# Side-chain replacements in a minibinder against a DUF2383 domain-containing protein

The binder covers a largely helical surface of a DUF2383 domain-containing protein from Alienimonas, where exposed nonpolar side chains lie among charged and polar ones.

Target sequence: MSYKTVRELFEHVGRWQKRVEEFCEDVADRSANDRTSAMMNYFAGHERELGRILNEYPKTERAGVLDTWIQHTSEDDVRTFFQKADLDPDQPLDEATATVVEFDDRLRDMYRTLSESSQVPPRVQAVFQNLLEAQEWQTLRNSWSASDSEQYSEGVA

Starting binder, 67 residues: DELDELMDELGLSESVKKVIKRIADRYNSEKVIKQLRKLKKKGISDNDDILIFVAGIYFFPDFFKKL

Computed backbone of the complex, before any changes:
């Protein structure tokens, strides 16, 4: 069983989030359909914000957590997704959307597994729980915005 | 399952169905079903439009309101 540091995992996740952001931007730039471009640019912004949350965490964290060893297999589901994913920006909207949603689901599952693993020290579990909550909270915030505006009608205050 | 039935009635491709099921599972299946009923009632059948209107509830509330 080989191991990696939490720092190395965060570097990998950051690169994956950036690749998905750039993929969404490329799809948006190539699309002749304004609605597709707008949707892909929103997805790119979503990934950029999650990457910003991840990038900000190490700046306030003590180095002992980032230098903690975890099983290298912890990221396998996300890594396998990227090995098999075709990030071709000429994909139709449904394929591009499926890619983004599946990446986010696998990343969320990875954070959950690490936050609950008895083989991960409690202070490290808490870091992954915070990342999981940030991922879910961002998702719920967007969902609440759509839900709360359902009563919205044009021209009514 | 009502979600599966509505997606079949709208003529959605398997790839679009997969995305919509993930959105429903991740956020709120009841709101997705409600939106699909609305789209079916309006006669909207373009798969990309249906996907955008469903995703718009959760990802692009301002954009969706202008569609």
């Amino acid at each position: 069983m080989s191991y990696k540091t939490v720092r190395e995992l965060f570097e990998h996740v950051g690169r994956w989030q950036k690749r998905v952001e750039e993929f969404c931007e490329d799809v948006a730039d190539r699309s002749a359909n304004d609605r597709t471009s707008a949707m892909m640019n929103y997805f790119a912004g979503h990934e950029r914000e999650l990457g910003r949350i991840l990038n900000e965490y190490p700046k306030t964290e003590r180095a002992g957590v980032l230098d903690t060893w975890i099983q290298h297999t912890s990221e396998d589901d996300v890594r396998t997704f990227f090995q098999k994913a075709d990030l071709d920006p000429d994909q139709p909207l449904d394929e591009a959307t499926a890619t983004v949603v599946e990446f986010d689901d696998r990343l969320r599952d990875m954070y959950r597994t690490l936050s609950e693993s008895s083989q991960v020290p409690p202070r490290v579990q808490a870091v992954f729980q915070n990342l999981l909550e940030a991922q879910e909270w961002q998702t719920l915030r967007n969902s609440w915005s759509a839900s709360d505006s359902e009563q919205y009608s044009e021209g009514v205050a | 399952d009502e979600l599966d039935e509505l997606m079949d009635e709208l003529g959605l491709s398997e790839s679009v169905k997969k995305v919509i099921k993930r959105i429903a599972d991740r956020y709120n299946s009841e709101k997705v079903i409600k939106q699909l009923r609305k789209l079916k009632k309006k006669g909207i059948s373009d798969n990309d439009d249906i996907l955008i209107f469903v995703a718009g509830i959760y990802f692009f509330p301002d954009f969706f309101k202008k569609l």

All structures and outcomes here are computational predictions, untested by experiment. Each design is built from and compared with the reference, the best binder so far. Replaced positions always belong to the binder.

## K to E at position 18

The first design reverses a charge with K to E at position 18, where the lysine has no steady target contact. Predicted affinity is about the same, and the reference stays. The variant cannot be placed confidently, so its contacts offer no explanation.

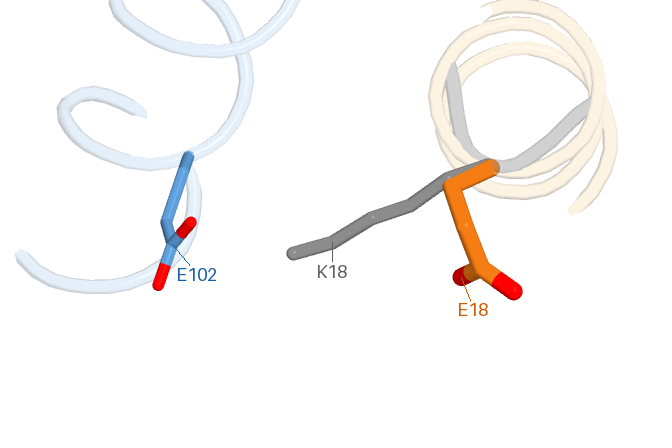
K to E at position 18, overlaid on the reference pose near target E102, with the old side chain gray, the new one orange and the target blue. These views use one predicted model apiece and draw its polar contacts as dashes; the description keeps to bonds found in a majority of the models.

## A to I at position 55

A to I at position 55 enlarges a helix 4 residue resting on target M39. The calculation has no real preference, and alanine remains. Isoleucine also reaches target F43 and T97, but the pose shifts and binder R22 loses target V101 and D105, so gains and losses may cancel.

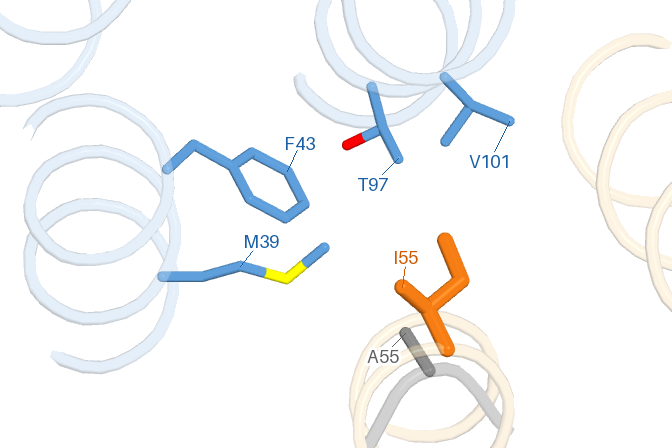
A to I at position 55, with target M39, F43, T97 and V101.

## Replacing D49, L51, I57 and F60

This design combines D to S at position 49, L to F at 51, I to K at 57 and F to I at 60. On the target, D49 pairs with R35, L51 packs against L93, D94 and T97, I57 grazes N142 and S143, and F60 covers M39, Y42 and F43.

The set is disfavored by the calculation and dropped. No reliable pose emerges, though losing a salt bridge and an aromatic ring could both contribute.

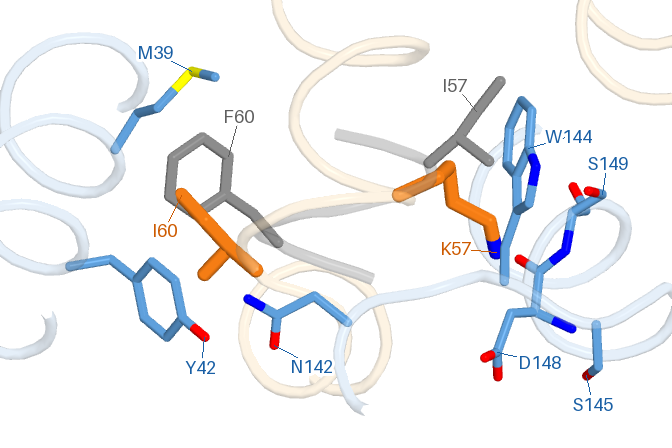
I to K at position 57 and F to I at 60, with target M39, Y42, N142 and W144.

## Replacing D49, F60, P61 and F63

D to S at position 49 now accompanies F to L at 60, P to R at 61 and F to L at 63. D49 and F60 have the partners just described, P61 has no steady one, and F63 lies against target R35 and A38.

These replacements are expected to reduce affinity and are discarded. The placement is uncertain, but leucines may cover this target helix less well than broad rings.

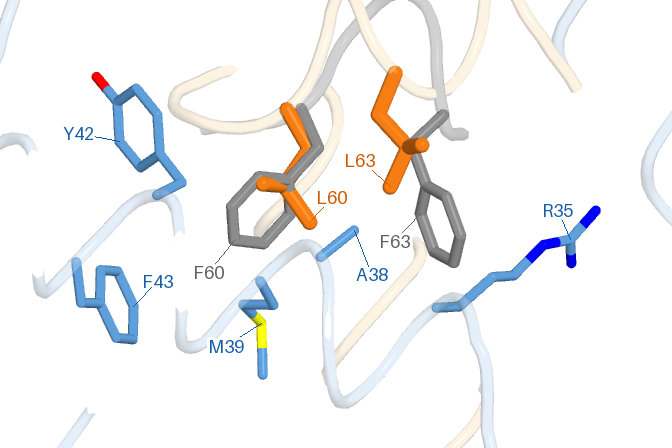
F to L at positions 60 and 63, with target R35, A38, M39, Y42 and F43.

## Replacing R26, D48, Y58 and F63

The replacements are R to W at position 26, D to H at 48, Y to W at 58 and F to E at 63. R26 forms a salt bridge with target D104, D48 touches target L93 near the like-charged D94, Y58 meets target S143, and F63 meets target R35 and A38.

The calculation disfavors the combination, leaving the reference unchanged. Without a dependable pose, the cause remains open.

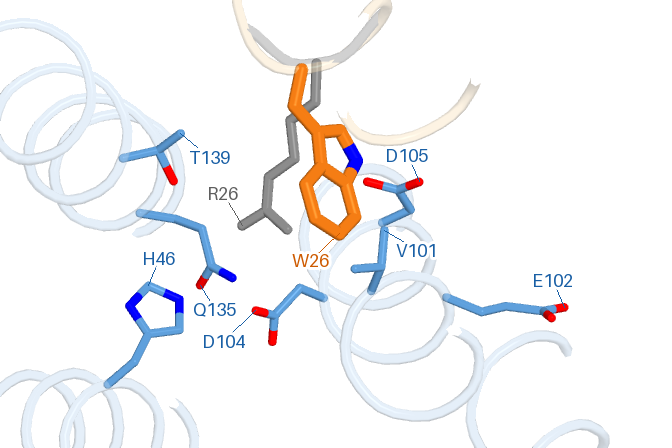
R to W at position 26, overlaid on the reference pose near target D104, D105 and T139.

## I to L at position 57

I to L at position 57 reshapes a side chain that only brushes target N142 and S143. Expected affinity holds level, so isoleucine stays. Leucine touches target A146 in a shifted pose, a contact that apparently adds little.

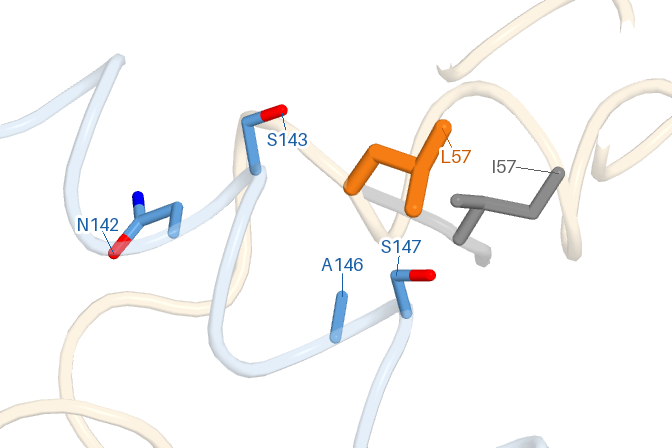
I to L at position 57, with target N142, S143, A146 and S147.

## Replacing S15, R22, A55 and Y58

This design makes S to A at position 15, R to S at 22, A to I at 55 and Y to F at 58. On the target, S15 hydrogen-bonds to D94, R22 lies on V101 and pairs with D105, A55 touches M39, and Y58 touches S143.

The set is expected to enhance affinity greatly and becomes the reference. In a shifted pose, A15 packs against target D94 and E95, S22 hydrogen-bonds to target D105, I55 spans target M39, F43 and T97, and F58 makes a backbone hydrogen bond with target T139. Binder S13 now bonds to target D94, and binder V19 reaches target V101.

Smaller side chains on helix 2 may let the binder settle around the larger I55. No single replacement can be credited, and I55 alone makes little difference.

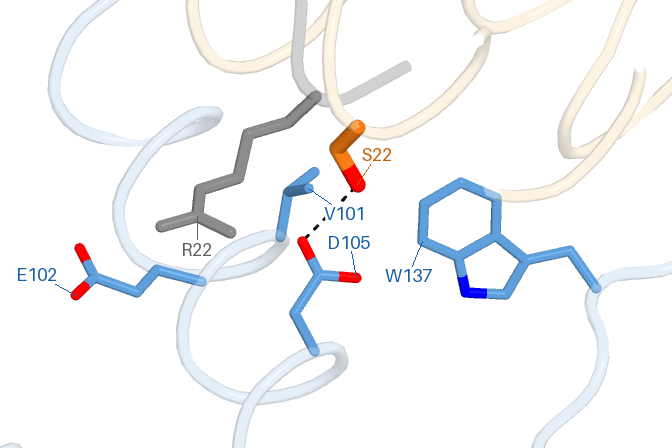
R to S at position 22, with target V101, E102, D105 and W137.

## F to Y at position 59

F to Y at position 59 adds a hydroxyl to a ring lying against target F43 and W137; the residue's backbone also bonds to target Q138. The calculation strongly favors this design, which becomes the reference.

Y59 keeps target F43, gains V101, hydrogen-bonds to D104 and makes a backbone hydrogen bond with N142. Tyrosine probably suits this spot because its ring covers nonpolar surface while its hydroxyl can satisfy a nearby carboxylate.

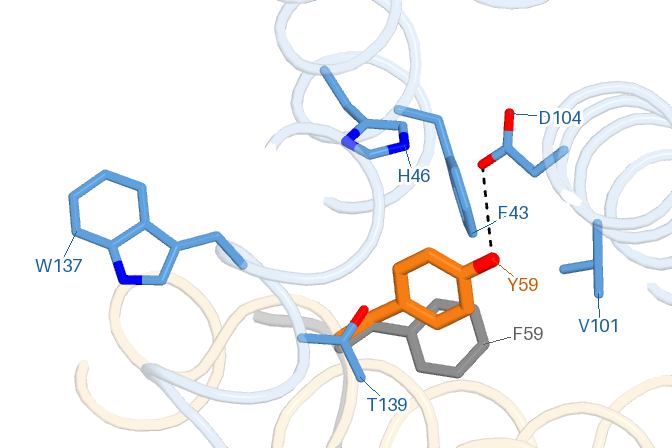
F to Y at position 59, with target F43, H46, V101 and D104.

## I to K at position 57

I to K at position 57 is now tested alone, where isoleucine skims target N142 and A146. Predicted affinity scarcely moves, and the reference stands. Lysine finds no lasting partner, which, like the leucine result, suggests a peripheral position.

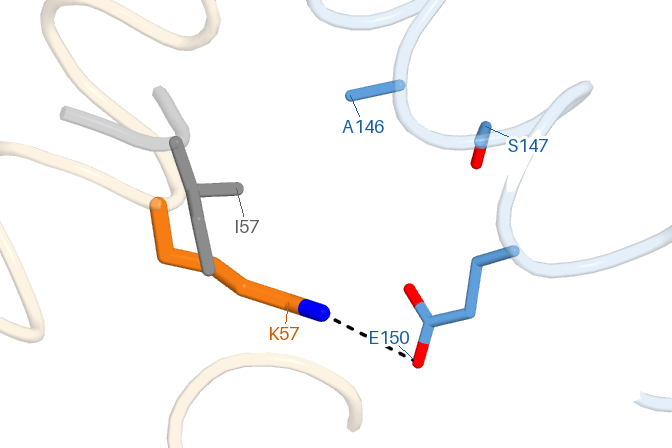
I to K at position 57, with target A146, S147 and E150.

## Replacing V19, K38, D49 and P61

Here V to T at position 19 joins K to I at 38, D to F at 49 and P to A at 61. V19 sits on target T97, A98 and V101, K38 and D49 form salt bridges with target E150 and R35 respectively, and P61 grazes target N142 and S145.

A large reduction in affinity is expected, and the set is dropped. The pose is unresolved, but removing charge pairs while making a packing residue polar is plausibly costly.

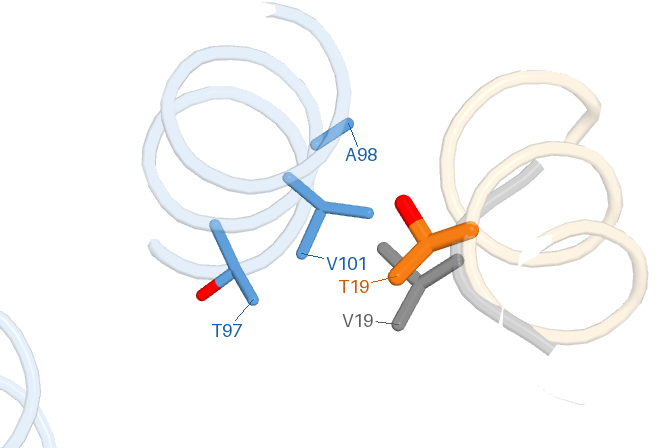
V to T at position 19, overlaid on the reference pose beside target T97, A98 and V101.

## Replacing R26, Y27, F58 and F60

This design carries R to A at position 26, Y to F at 27, F to W at 58 and F to V at 60. R26 now lies against the like-charged target R108 and hydrogen-bonds to target T139. Y27 and F58 lightly touch the area around target T139 and N142, while F60 packs against target Y42, F43 and H46.

Strongly disfavored by the calculation, the design is set aside. It has no trustworthy pose, though valine may be too small for that aromatic patch.

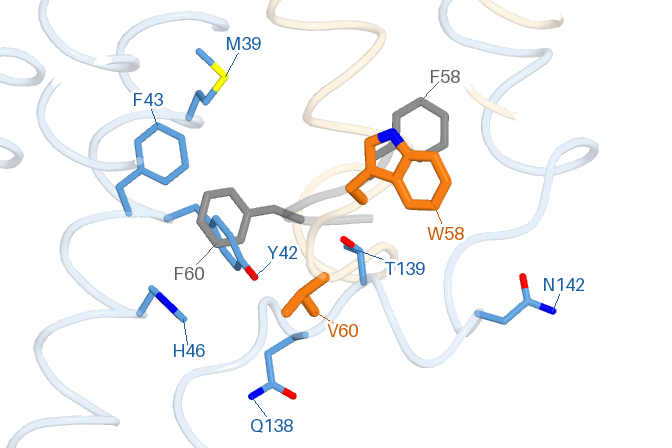
F to V at position 60 and F to W at 58, with target Y42, F43, H46, T139 and N142.

## V to W at position 19

V to W at position 19 enlarges the residue facing target T97, A98 and V101. This is expected to reduce affinity sharply, so valine stays. The model finds no convincing placement, perhaps because an indole cannot fit between closely packed helices.

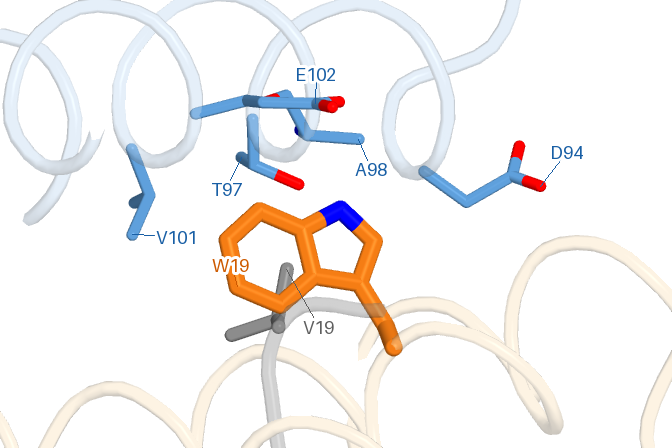
V to W at position 19, with target T97, A98 and V101.

## Replacing A15, K38, I52 and F64

A to L at position 15 comes with K to R at 38, I to A at 52 and F to L at 64. On the target, A15 touches D94 and E95, K38 pairs with E150, and I52 contacts R35, M39 and L93; F64 has no steady partner.

The calculation heavily disfavors the set, and it is not kept. L15 adds target A98, but R38 loses the salt bridge, A52 retains only target R35, and L64 remains unengaged. A cavity at position 52 is one possible cause among several.

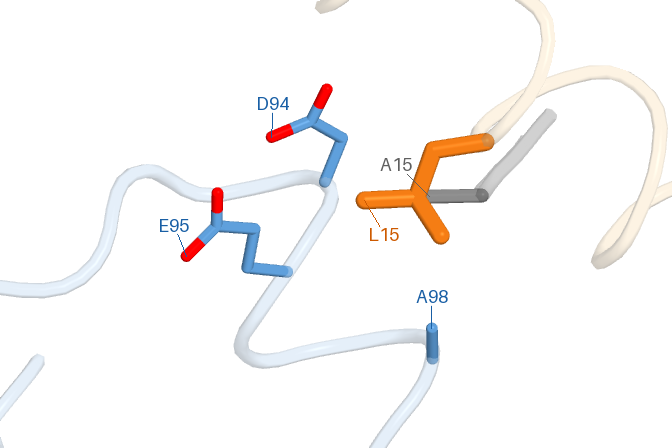
A to L at position 15, with target D94, E95 and A98.

## L to N at position 51

L to N at position 51 puts an amide where leucine packs against target L93, D94 and T97. Predicted affinity falls steeply, and leucine is retained. Asparagine keeps only target D94, the pose shifts, and binder I55 loses target F43. The leucine's nonpolar bulk probably helps seat helix 4.

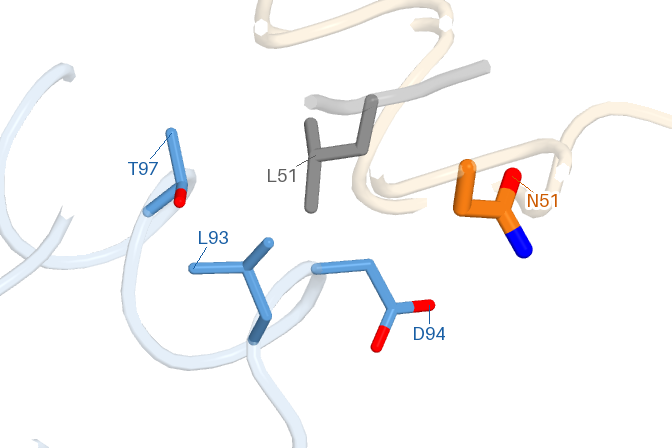
L to N at position 51, with target L93, D94 and T97.

## Replacing K31, I55, Y59 and F60

The replacements are K to Q at position 31, I to E at 55, Y to F at 59 and F to E at 60. K31 brushes target D148, while I55, Y59 and F60 surround target F43 and Y59 bonds to target D104.

The design is expected to reduce affinity greatly and is abandoned. No pose is secure, but it undoes the favored tyrosine and brings carboxylates to a nonpolar patch, where burying charge is usually costly.

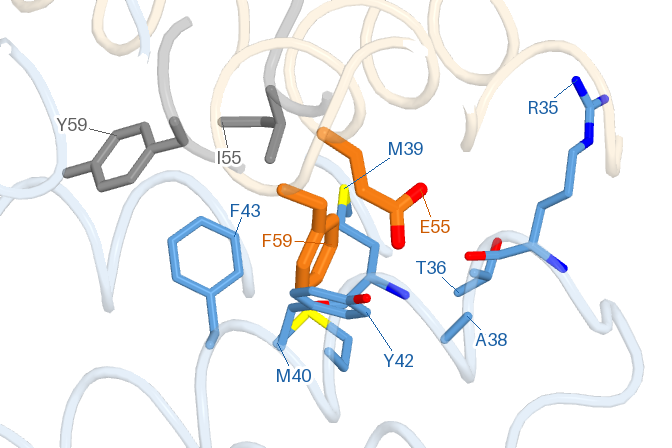
Y to F at position 59 and I to E at 55, overlaid on the reference pose near target M39, Y42 and F43.

## L to F at position 67

L to F at position 67 alters the binder's terminal residue, which rests on target R35. The calculation is essentially indifferent, and leucine stays. Phenylalanine touches target A38 instead, apparently an even trade.

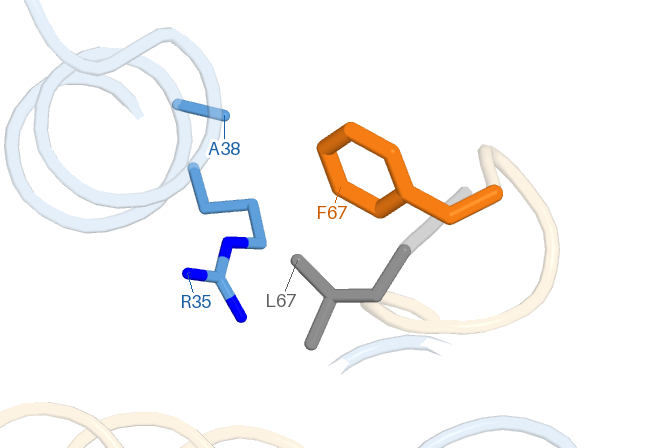
L to F at position 67, with target R35 and A38.

## Replacing A15, R26, I52 and Y59

This design joins A to N at position 15, R to L at 26, I to L at 52 and Y to V at 59. On the target, A15 meets D94 and E95, R26 meets R108 and T139, I52 meets R35, M39 and L93, and Y59 meets F43, V101, D104 and N142.

The set is strongly disfavored by the calculation and is not adopted. N15 gains a hydrogen bond to target D94 and L52 keeps its predecessor's partners, but L26 loses target T139 and V59 has no steady contact. Losing the tyrosine is a likely, though unisolated, cause.

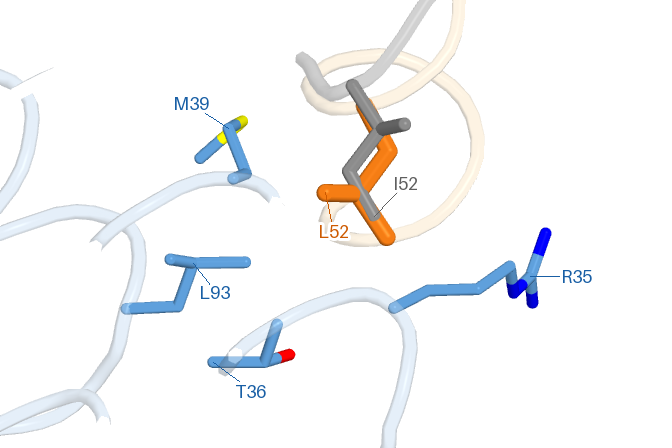
I to L at position 52, with target R35, T36, M39 and L93.

## The resulting binder

The best design overall carries S to A at position 15, R to S at 22, A to I at 55, Y to F at 58 and F to Y at 59. It is strongly favored over the start, with a confidently predicted interface.

Final sequence: DELDELMDELGLSEAVKKVIKSIADRYNSEKVIKQLRKLKKKGISDNDDILIFVIGIFYFPDFFKKL

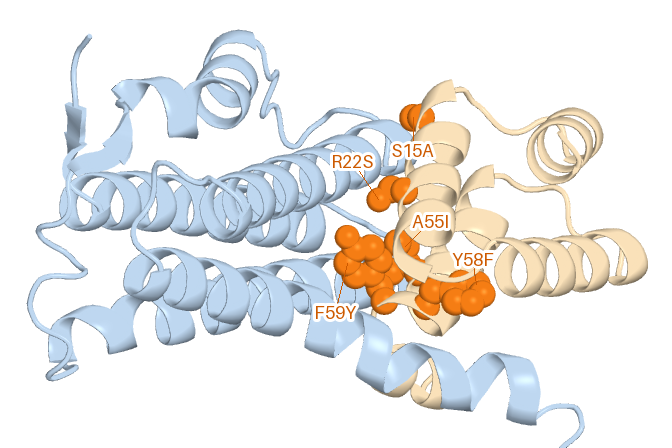
The final complex, with the target pale blue, the binder pale orange and side chains differing from the start as orange spheres.

## What the predictions favor on this target

The predictions favor a nonpolar center, with binder L51, I52 and I55 covering target M39, F43, L93 and T97, and a compact V19 against target T97, A98 and V101. Position 59 is best served by tyrosine, which joins packing on target F43 to a hydrogen bond with target D104. Rings at positions 60 and 63 cover the area around target Y42, although they are only altered in combinations.

Around this center, the favored design has small residues at positions 15 and 22, hydrogen bonds from binder S13 and S22 to target D94 and D105, and salt bridges from binder K38 and D49 to target E150 and R35. Positions 57 and 67 tolerate the replacements tested alone.

The calculations argue most directly against tryptophan at position 19, asparagine at 51 and removal of the hydroxyl at 59. More tentatively, they discourage shrinking position 52 or 60 and placing charge against the nonpolar center.